The starting design is a nanobody, modelled against a Eubacteriales protein annotated as the PTS HPr component phosphorylation site.

Target sequence: MIETIVLIDTMEKIKKFNVACQHHMGDVTVCSGRNIADGKELYKYRIDGKSILGLYSLDLSTPVKVEIEGDIDEELKSVINEMIA

Starting nanobody: QVQLQESGGGLVAAGGSLRLSCAASGNDFKIVETGWYRQAPGKERELVASISSRGRINYADSVKGRFTISRDNAKNTVYLAMASLKPEDTAVYYCAAEILFLVDGLYVAPTSDFYWGQGTQVTVSS

Structure prediction before any mutation:
């Protein structure tokens, strides 16, 4: 499983990210509700990256953790690098 | 591998000032966010201030208006300017950072834990 941190700060980026997730062979989980007060990354919510309705619930102003199961393809890799926090 | 190195601690009289530095060194990394944390004897560690790669800044209420966090991108260094220091500010100060590493063309978080410096003592005498 690969983990990374992105900022998906526009609706255009949400749609692009969702398309890449839907094409990906494996689960993509988006963790939101970020808190660093304890000196580690804690996230309150887990959202399915393949669910466009789930992604529309994101707070666009804060970074999210992306957990990727399976071998990442070039499309998803390119999208993540574009949005890296 | 990334190392965080704090400097700038010391003994200062109440009302005085200090500037802490946190220098990051290593290869093929990107810092998402850096935080200054402090821990006084017998107390839990608390976040004092944070700054993100995109420039978002947060302060603990206890230090607002007295402490200023900033970043020098050219030096990979984050600073904490501390003014109007009080004895209650006495603690070991740590910098900690959320770091991504470049692996096979992708920046990844290999752990959920932050990377920590060794700490620097700040003592404010009354």
């Amino acid at each position: 499983m690969i983990e990374t941190i992105v900022l998906i700060d526009t609706m255009e980026k949400i749609k692009k990210f969702n398309v890449a997730c839907q094409h990906h062979m494996g689960d993509v989980t988006v963790c939101s509700g970020r808190n660093i007060a304890d000196g580690k990354e804690l996230y309150k919510y887990r959202i399915d990256g393949k669910s466009i309705l789930g992604l529309y619930s994101l707070d666009l102003s804060t970074p999210v953790k992306v957990e990727i199961e399976g071998d990442i393809d070039e499309e998803l890799k390119s999208v993540i690098n574009e949005m890296i926090a | 591998q990334v190392q965080l190195q704090e400097s700038g601690g010391g003994l200062v009289a109440a009302g005085g000032s200090l500037r802490l530095s946190c220098a990051a060194s290593g290869n093929d990394f990107k810092i998402v966010e850096t935080g200054w944390y402090r821990q006084a004897p017998g107390k839990e560690r608390e976040l004092v201030a944070s700054i993100s790669s995109r420039g978002r800044i947060n302060y603990a209420d206890s230090v607002k208006g007295r402490f200023t966090i900033s970043r020098d991108n050219a030096k990979n260094t984050v600073y904490l300017a501390m003014a109007s220091l009080k004895p209650e500010d006495t603690a070991v100060y740590y910098c900690a950072a959320e770091i991504l590493f470049l692996v096979d063309g992708l920046y990844v978080a290999p752990t959920s834990d932050f990377y920590w410096g060794q700490g620097t003592q700040v003592t404010v005498s009354s």

Numbering runs sequentially along each chain, without an antibody scheme. The nanobody's CDR3 lies along the target's strand from Ile2 to Ile5, reaching Lys77, Ile80 and Asn81 in a helix. CDR1 and CDR2 meet the target's last residues, Ile84 and Ala85. The target loop from Arg34 to Glu41 rests against the framework, CDR1 and CDR3.

Every structure here is a prediction, and every effect on binding comes from a calculation, not an experiment. Each mutant is compared with the parent sequence, the best design up to that point.

## Mutant 1: Ala109Arg

In CDR3, Ala109 makes a backbone hydrogen bond with the target's Glu3. With arginine there, computed binding goes down. Arg109 forms salt bridges with the target's Glu3 and Glu41, but also approaches its Arg34 and Lys65. Repulsion from those positive neighbours may outweigh the gain, and alanine stays.

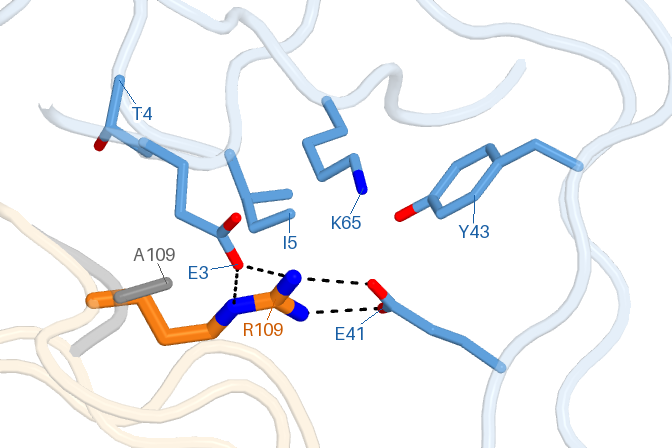
Ala109Arg near the target's Glu3, Glu41 and Lys65, with the old side chain gray, the new one orange and target residues blue. Only one of the repeated predictions is pictured each time, with dashes for its possible hydrogen bonds; the text goes by what most predictions agree on, which may be fewer bonds.

## Mutant 2: Leu106Arg

Leu106, also in CDR3, nestles against the target's Ile2, Lys77 and Ile80. The mutant badly underperforms in silico and cannot be placed reliably on the target. A positive charge probably suits neither the isoleucines nor the lysine.

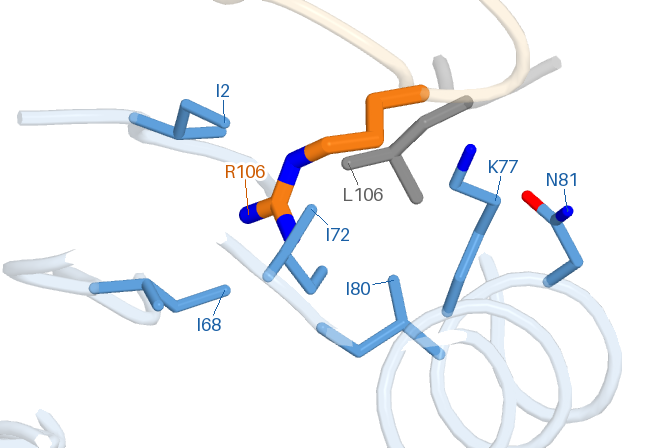
Leu106Arg laid onto the earlier design's pose, among the target's Ile2, Lys77 and Ile80.

## Mutant 3: Arg56His/Leu100His

Arg56 in CDR2 only grazes the target's Ser61, while Leu100 in CDR3 sits on its Ile5 and Ile84. Computed binding falls steeply, and no convincing arrangement emerges. A polar ring against those isoleucines is a plausible cause, though the substitutions cannot be separated.

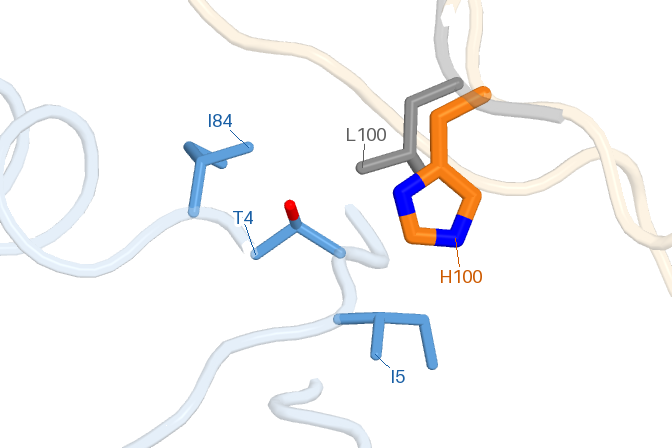
Leu100His beside the target's Thr4, Ile5 and Ile84.

## Mutant 4: Ala109Leu/Phe114Trp

Ala109 offers its backbone bond to the target's Glu3, and Phe114 in CDR3 covers the target's Ile36, Gly39, Lys40 and Glu41. This pair outperforms the parent sequence in silico and is carried forward.

Leu109 keeps the bond and adds packing against the target's Glu3, Ile5 and Lys65. Trp114 still covers the loop and hydrogen-bonds to the target's Glu41. Either could help, leucine by filling space without charge, tryptophan by offering a donor that phenylalanine lacks.

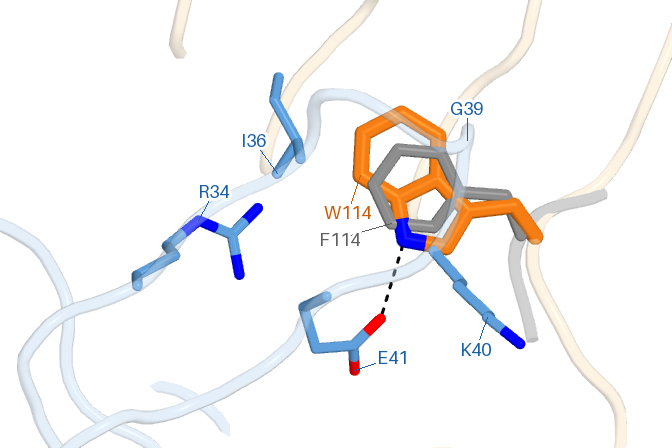
Phe114Trp with the target's Ile36, Gly39, Lys40 and Glu41.

## Mutant 5: Lys30Arg

Lys30 in CDR1 leans on the target's Ile84. Computed binding goes up, so arginine joins the parent sequence. It keeps that contact and hydrogen-bonds to the backbone of the target's Ala85, probably helped by its longer reach. The binder's Arg56 also gains a bond to the backbone of the target's Ser61.

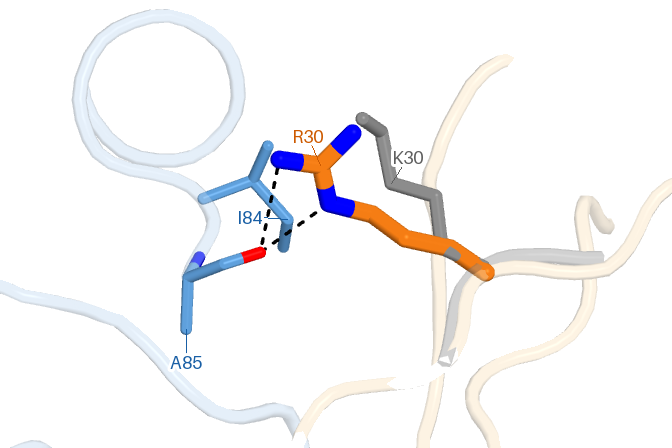
Lys30Arg next to the target's Ile84 and Ala85.

## Mutant 6: Glu33Arg/Leu109Phe

Glu33 in CDR1 forms a salt bridge with the target's Arg34 and touches its Ile36. Leu109 lies against the target's Glu3, Ile5, Glu41 and Lys65. Together, the substitutions send computed binding sharply down.

Arg33 now faces a like charge, Phe109 loses the target's Glu41 and Lys65, and framework contacts with its Ile36 disappear. The charge reversal is a likely culprit, but phenylalanine may contribute.

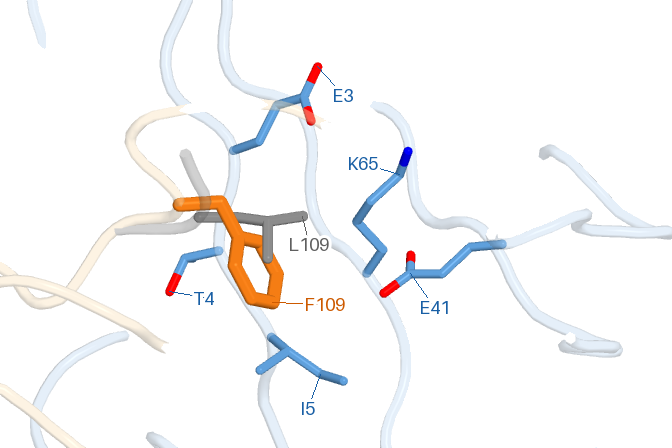
Leu109Phe among the target's Glu3, Ile5, Glu41 and Lys65.

## Mutant 7: Val108Ile

Val108 in CDR3 touches the target's Ile2. Computed binding is essentially unchanged, and valine stays. Isoleucine makes the same contact, so its extra carbon apparently adds little.

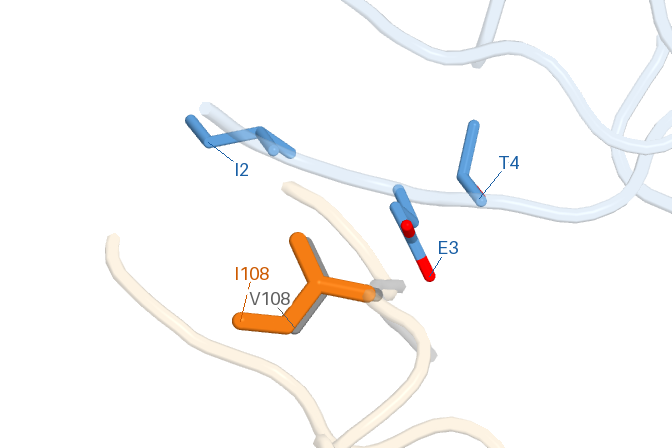
Val108Ile alongside the target's Ile2, Glu3 and Thr4.

## Mutant 8: Leu100Phe

Leu100 spans the target's Ile5 and Ile84. The mutant underperforms by a wide margin in silico, with no dependable placement. Being hydrophobic is apparently not enough here, and a rigid ring may fit poorly where a branched leucine sits.

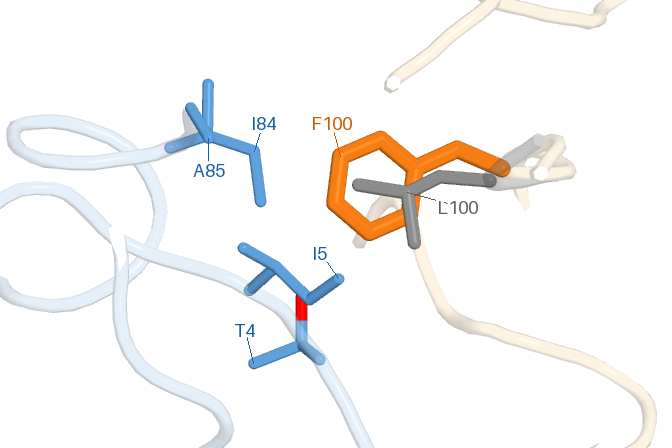
Leu100Phe near the target's Ile5, Ile84 and Ala85.

## Mutant 9: Leu109Arg

Leu109 contacts the target's Glu3, Ile5, Glu41 and Lys65. With arginine, computed binding drops heavily. The salt bridges of the first mutant return, as does the closeness to the target's Arg34 and Lys65, while the binder's Glu33 and Tyr37 lose hold of the target's Ile36. This patch of mixed charges seems better served by a neutral side chain.

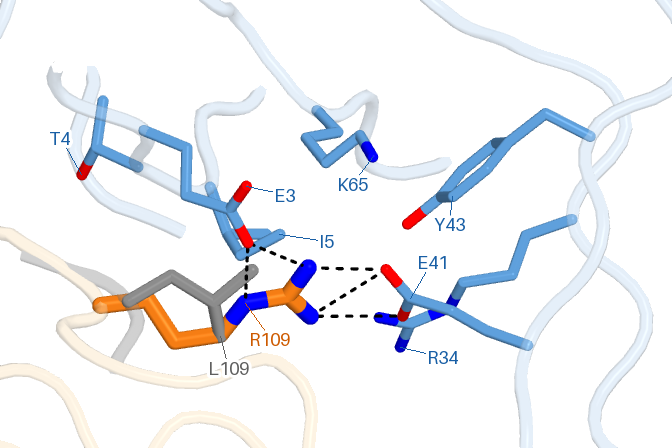
Leu109Arg among the target's Glu3, Arg34, Glu41 and Lys65.

## Mutant 10: Arg54Leu/Trp114Phe

Arg54 in CDR2 rests on the target's Leu7 and, in this model, pairs with its Asp9. Trp114 covers the target's Ile36, Gly39 and Lys40. The mutant underperforms in silico.

Leu54 touches the target's Leu7 and Pro63 but cannot form the salt bridge, while Phe114 meets the same residues as tryptophan did. Either the lost charge or the smaller ring could be responsible.

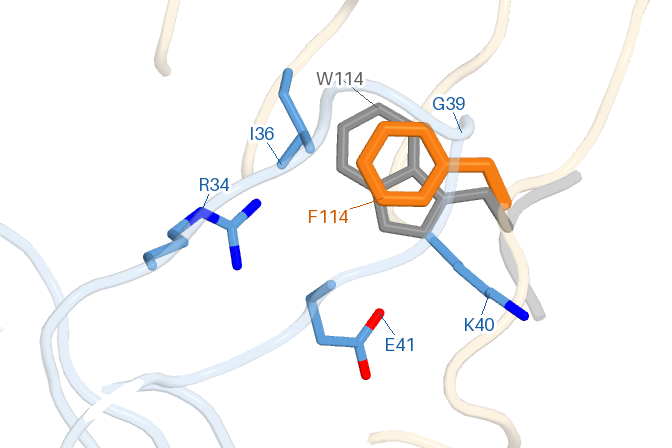
Trp114Phe over the target's Ile36, Gly39 and Lys40.

## Mutant 11: Pro110Leu

Pro110 in CDR3 has no consistent contact with the target. Computed binding goes up, and leucine enters the parent sequence. It makes no lasting contact either, so contacts do not explain the gain. Removing proline might let the neighbouring backbone settle more comfortably.

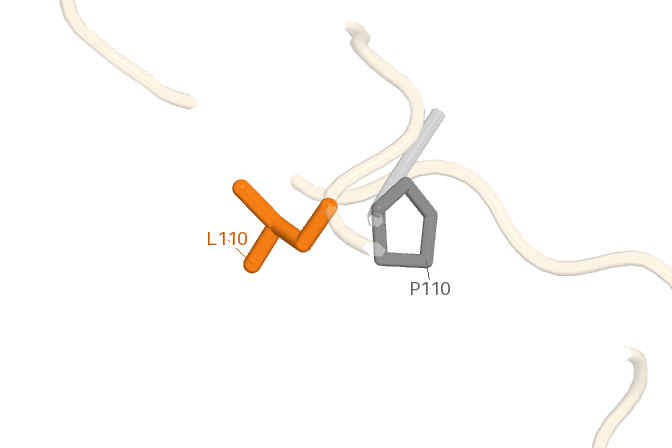
Pro110Leu, with no target residue close enough to be drawn.

## Mutant 12: Val32Thr

Val32 in CDR1 sits against the target's Ile5 and Ala85. Threonine outperforms it in silico and is kept. Of those partners, Thr32 retains only Ala85, but the binder's Glu98, Leu109 and Ser112 pick up contacts with the target's Glu41. The benefit may be indirect, through a small shift in how CDR3 sits.

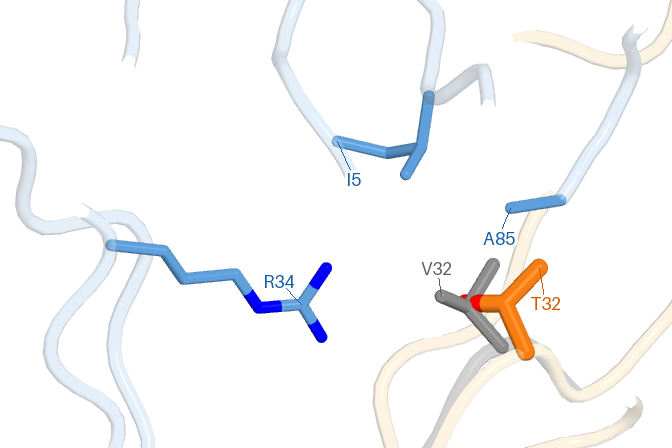
Val32Thr near the target's Ile5, Arg34 and Ala85.

## Mutant 13: Glu98Leu

Glu98 in CDR3 forms a salt bridge with the target's Arg34 and touches its Ile5 and Glu41, despite sharing the latter's charge. Computed binding goes far down. Leu98 touches only Glu41, and the framework's Tyr37 and Leu47 let go of the target's Ile36. The salt bridge seems to be worth more than relief from the repulsion.

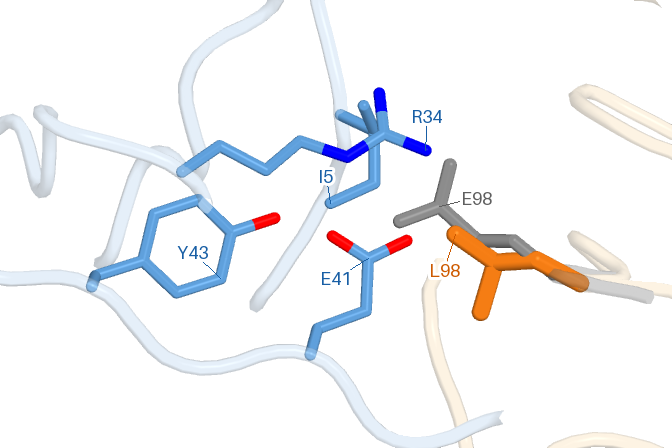
Glu98Leu facing the target's Ile5, Arg34 and Glu41.

## Mutant 14: Leu106Val

In the current parent sequence, Leu106 lies against the target's Ile2 and Ile80. The valine mutant underperforms in silico. It touches the target's Lys77 and Ile80 but misses Ile2, suggesting that it is too short to link the helix and the strand.

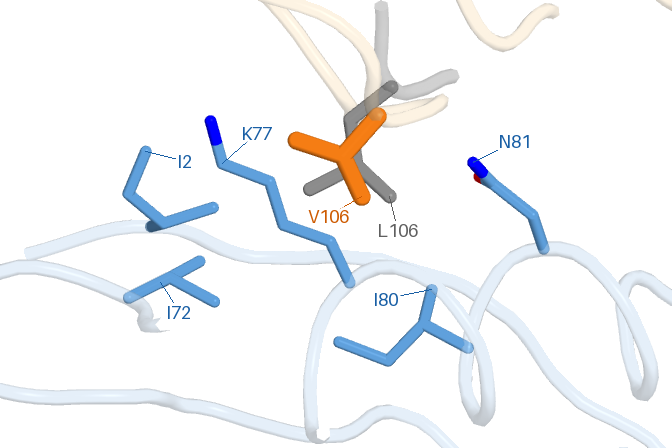
Leu106Val among the target's Ile2, Lys77 and Ile80.

## Mutant 15: Glu98Gln

Glu98 pairs with the target's Arg34, next to its Ile5 and Glu41. Glutamine brings a large fall in computed binding. It keeps the Ile5 contact and hydrogen-bonds to Glu41, but the salt bridge is gone and contacts with the target's Ile36 are again lost. Since the two side chains are so alike in shape, the negative charge is probably what matters.

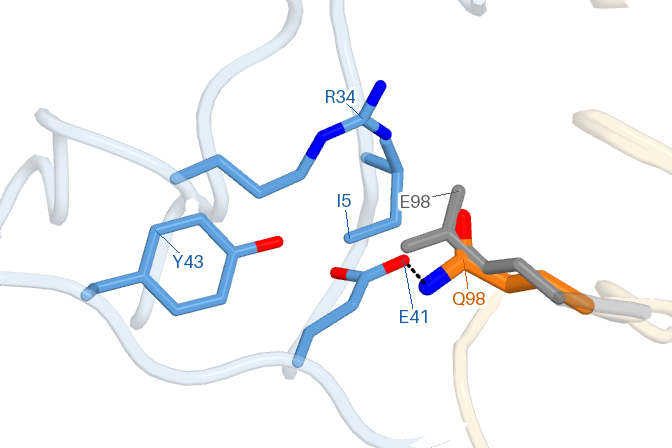
Glu98Gln with the target's Ile5, Arg34 and Glu41.

## Mutant 16: Glu33Arg/Tyr107Leu

Glu33 engages the target's Arg34 and Ile36. Tyr107 in CDR3 makes a backbone hydrogen bond to the target's Thr4 and rests on its Ile84. In silico, the pair severely underperforms.

Leu107 preserves tyrosine's contacts, whereas Arg33 again trades a salt bridge for repulsion. Suspicion falls on the charge reversal, although it is never tested alone.

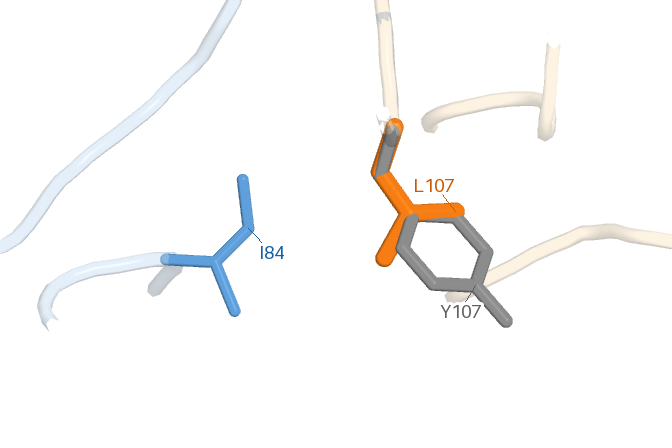
Tyr107Leu beside the target's Ile84.

## Mutant 17: Arg54Gly/Trp114Tyr

Here Arg54 touches the target's Leu7, lies near its Lys13 and hydrogen-bonds to the backbone of its Ile84. Trp114 covers the target's Ile36 and Gly39 through Glu41, with hydrogen bonds to Gly39 and Glu41. Computed binding goes down steeply.

Gly54 hardly reaches the target, and Tyr114 keeps only Ile36. Both sites lose contacts, so both may share the blame.

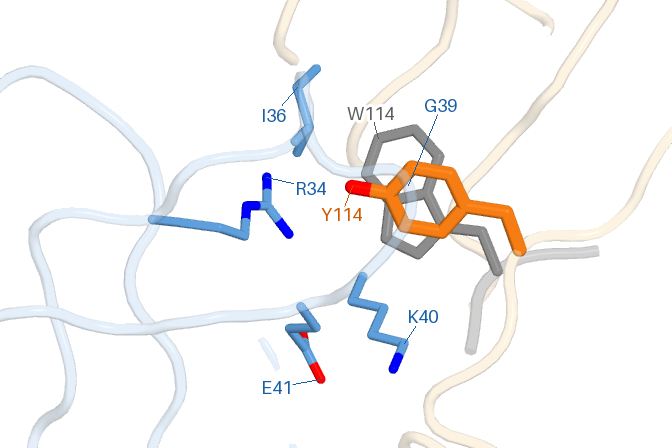
Trp114Tyr by the target's Ile36, Gly39, Lys40 and Glu41.

## Mutant 18: Ser53Met/Leu106Trp

Ser53 in CDR2 hydrogen-bonds to the backbone of the target's Ala85, and Leu106 meets its Ile2 and Ile80. The mutant greatly underperforms the parent sequence in silico.

Trp106 touches more of the target, adding Ile68 and Lys77, but Met53 merely rests on Ala85, and the binder's Arg30 also loses its bond there. Lost hydrogen bonds or an oversized ring could each explain the result.

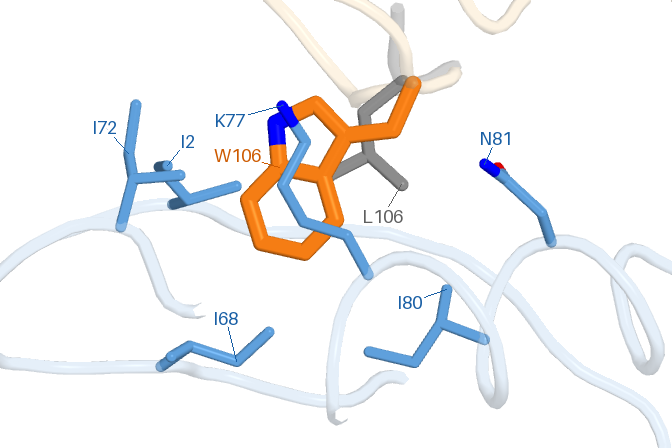
Leu106Trp among the target's Ile2, Ile68, Lys77 and Ile80.

## The final design

The best design carries Lys30Arg/Val32Thr/Ala109Leu/Pro110Leu/Phe114Trp. It far outperforms the starting nanobody in silico, and its interface is predicted with confidence.

Final sequence: QVQLQESGGGLVAAGGSLRLSCAASGNDFRITETGWYRQAPGKERELVASISSRGRINYADSVKGRFTISRDNAKNTVYLAMASLKPEDTAVYYCAAEILFLVDGLYVLLTSDWYWGQGTQVTVSS

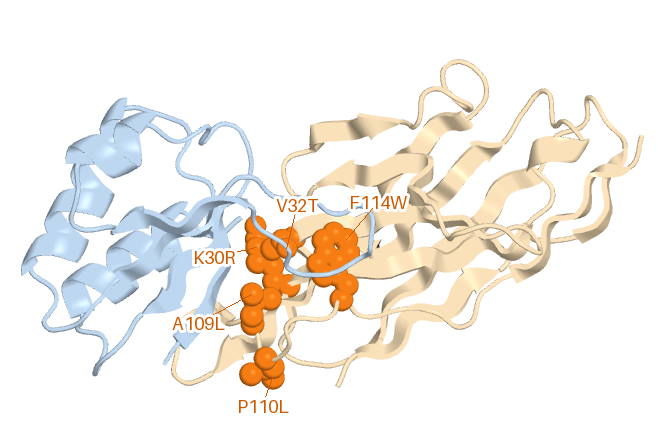
The whole final complex, with the target pale blue, the binder pale orange and side chains that differ from the start as orange spheres.

## What this target wants

The predictions favor negative charge facing the target's Arg34, supplied by the binder's Glu98 and probably Glu33. They also favor leucines on the hydrophobic surface, with Leu100 on the target's Ile5 and Ile84, and Leu106 between its Ile2 and Ile80. Valine and isoleucine serve equally at binder position 108.

Leu109 and Trp114 are favored as a pair, the first packing among mixed charges and the second covering the target's loop around Gly39. Near the target's C-terminus, Arg30 is preferred, and the hydrogen bonds from Ser53 and Arg54 look worth keeping, though neither is tested alone. Thr32 and Leu110 seem to help indirectly.

The predictions argue against arginine at binder positions 106 and 109, and probably 33, against rings at 100, against shortening 106, and against neutralizing 98. Extra contacts alone are not enough: on this target, the models favor side chains that match their site in both size and surrounding charge.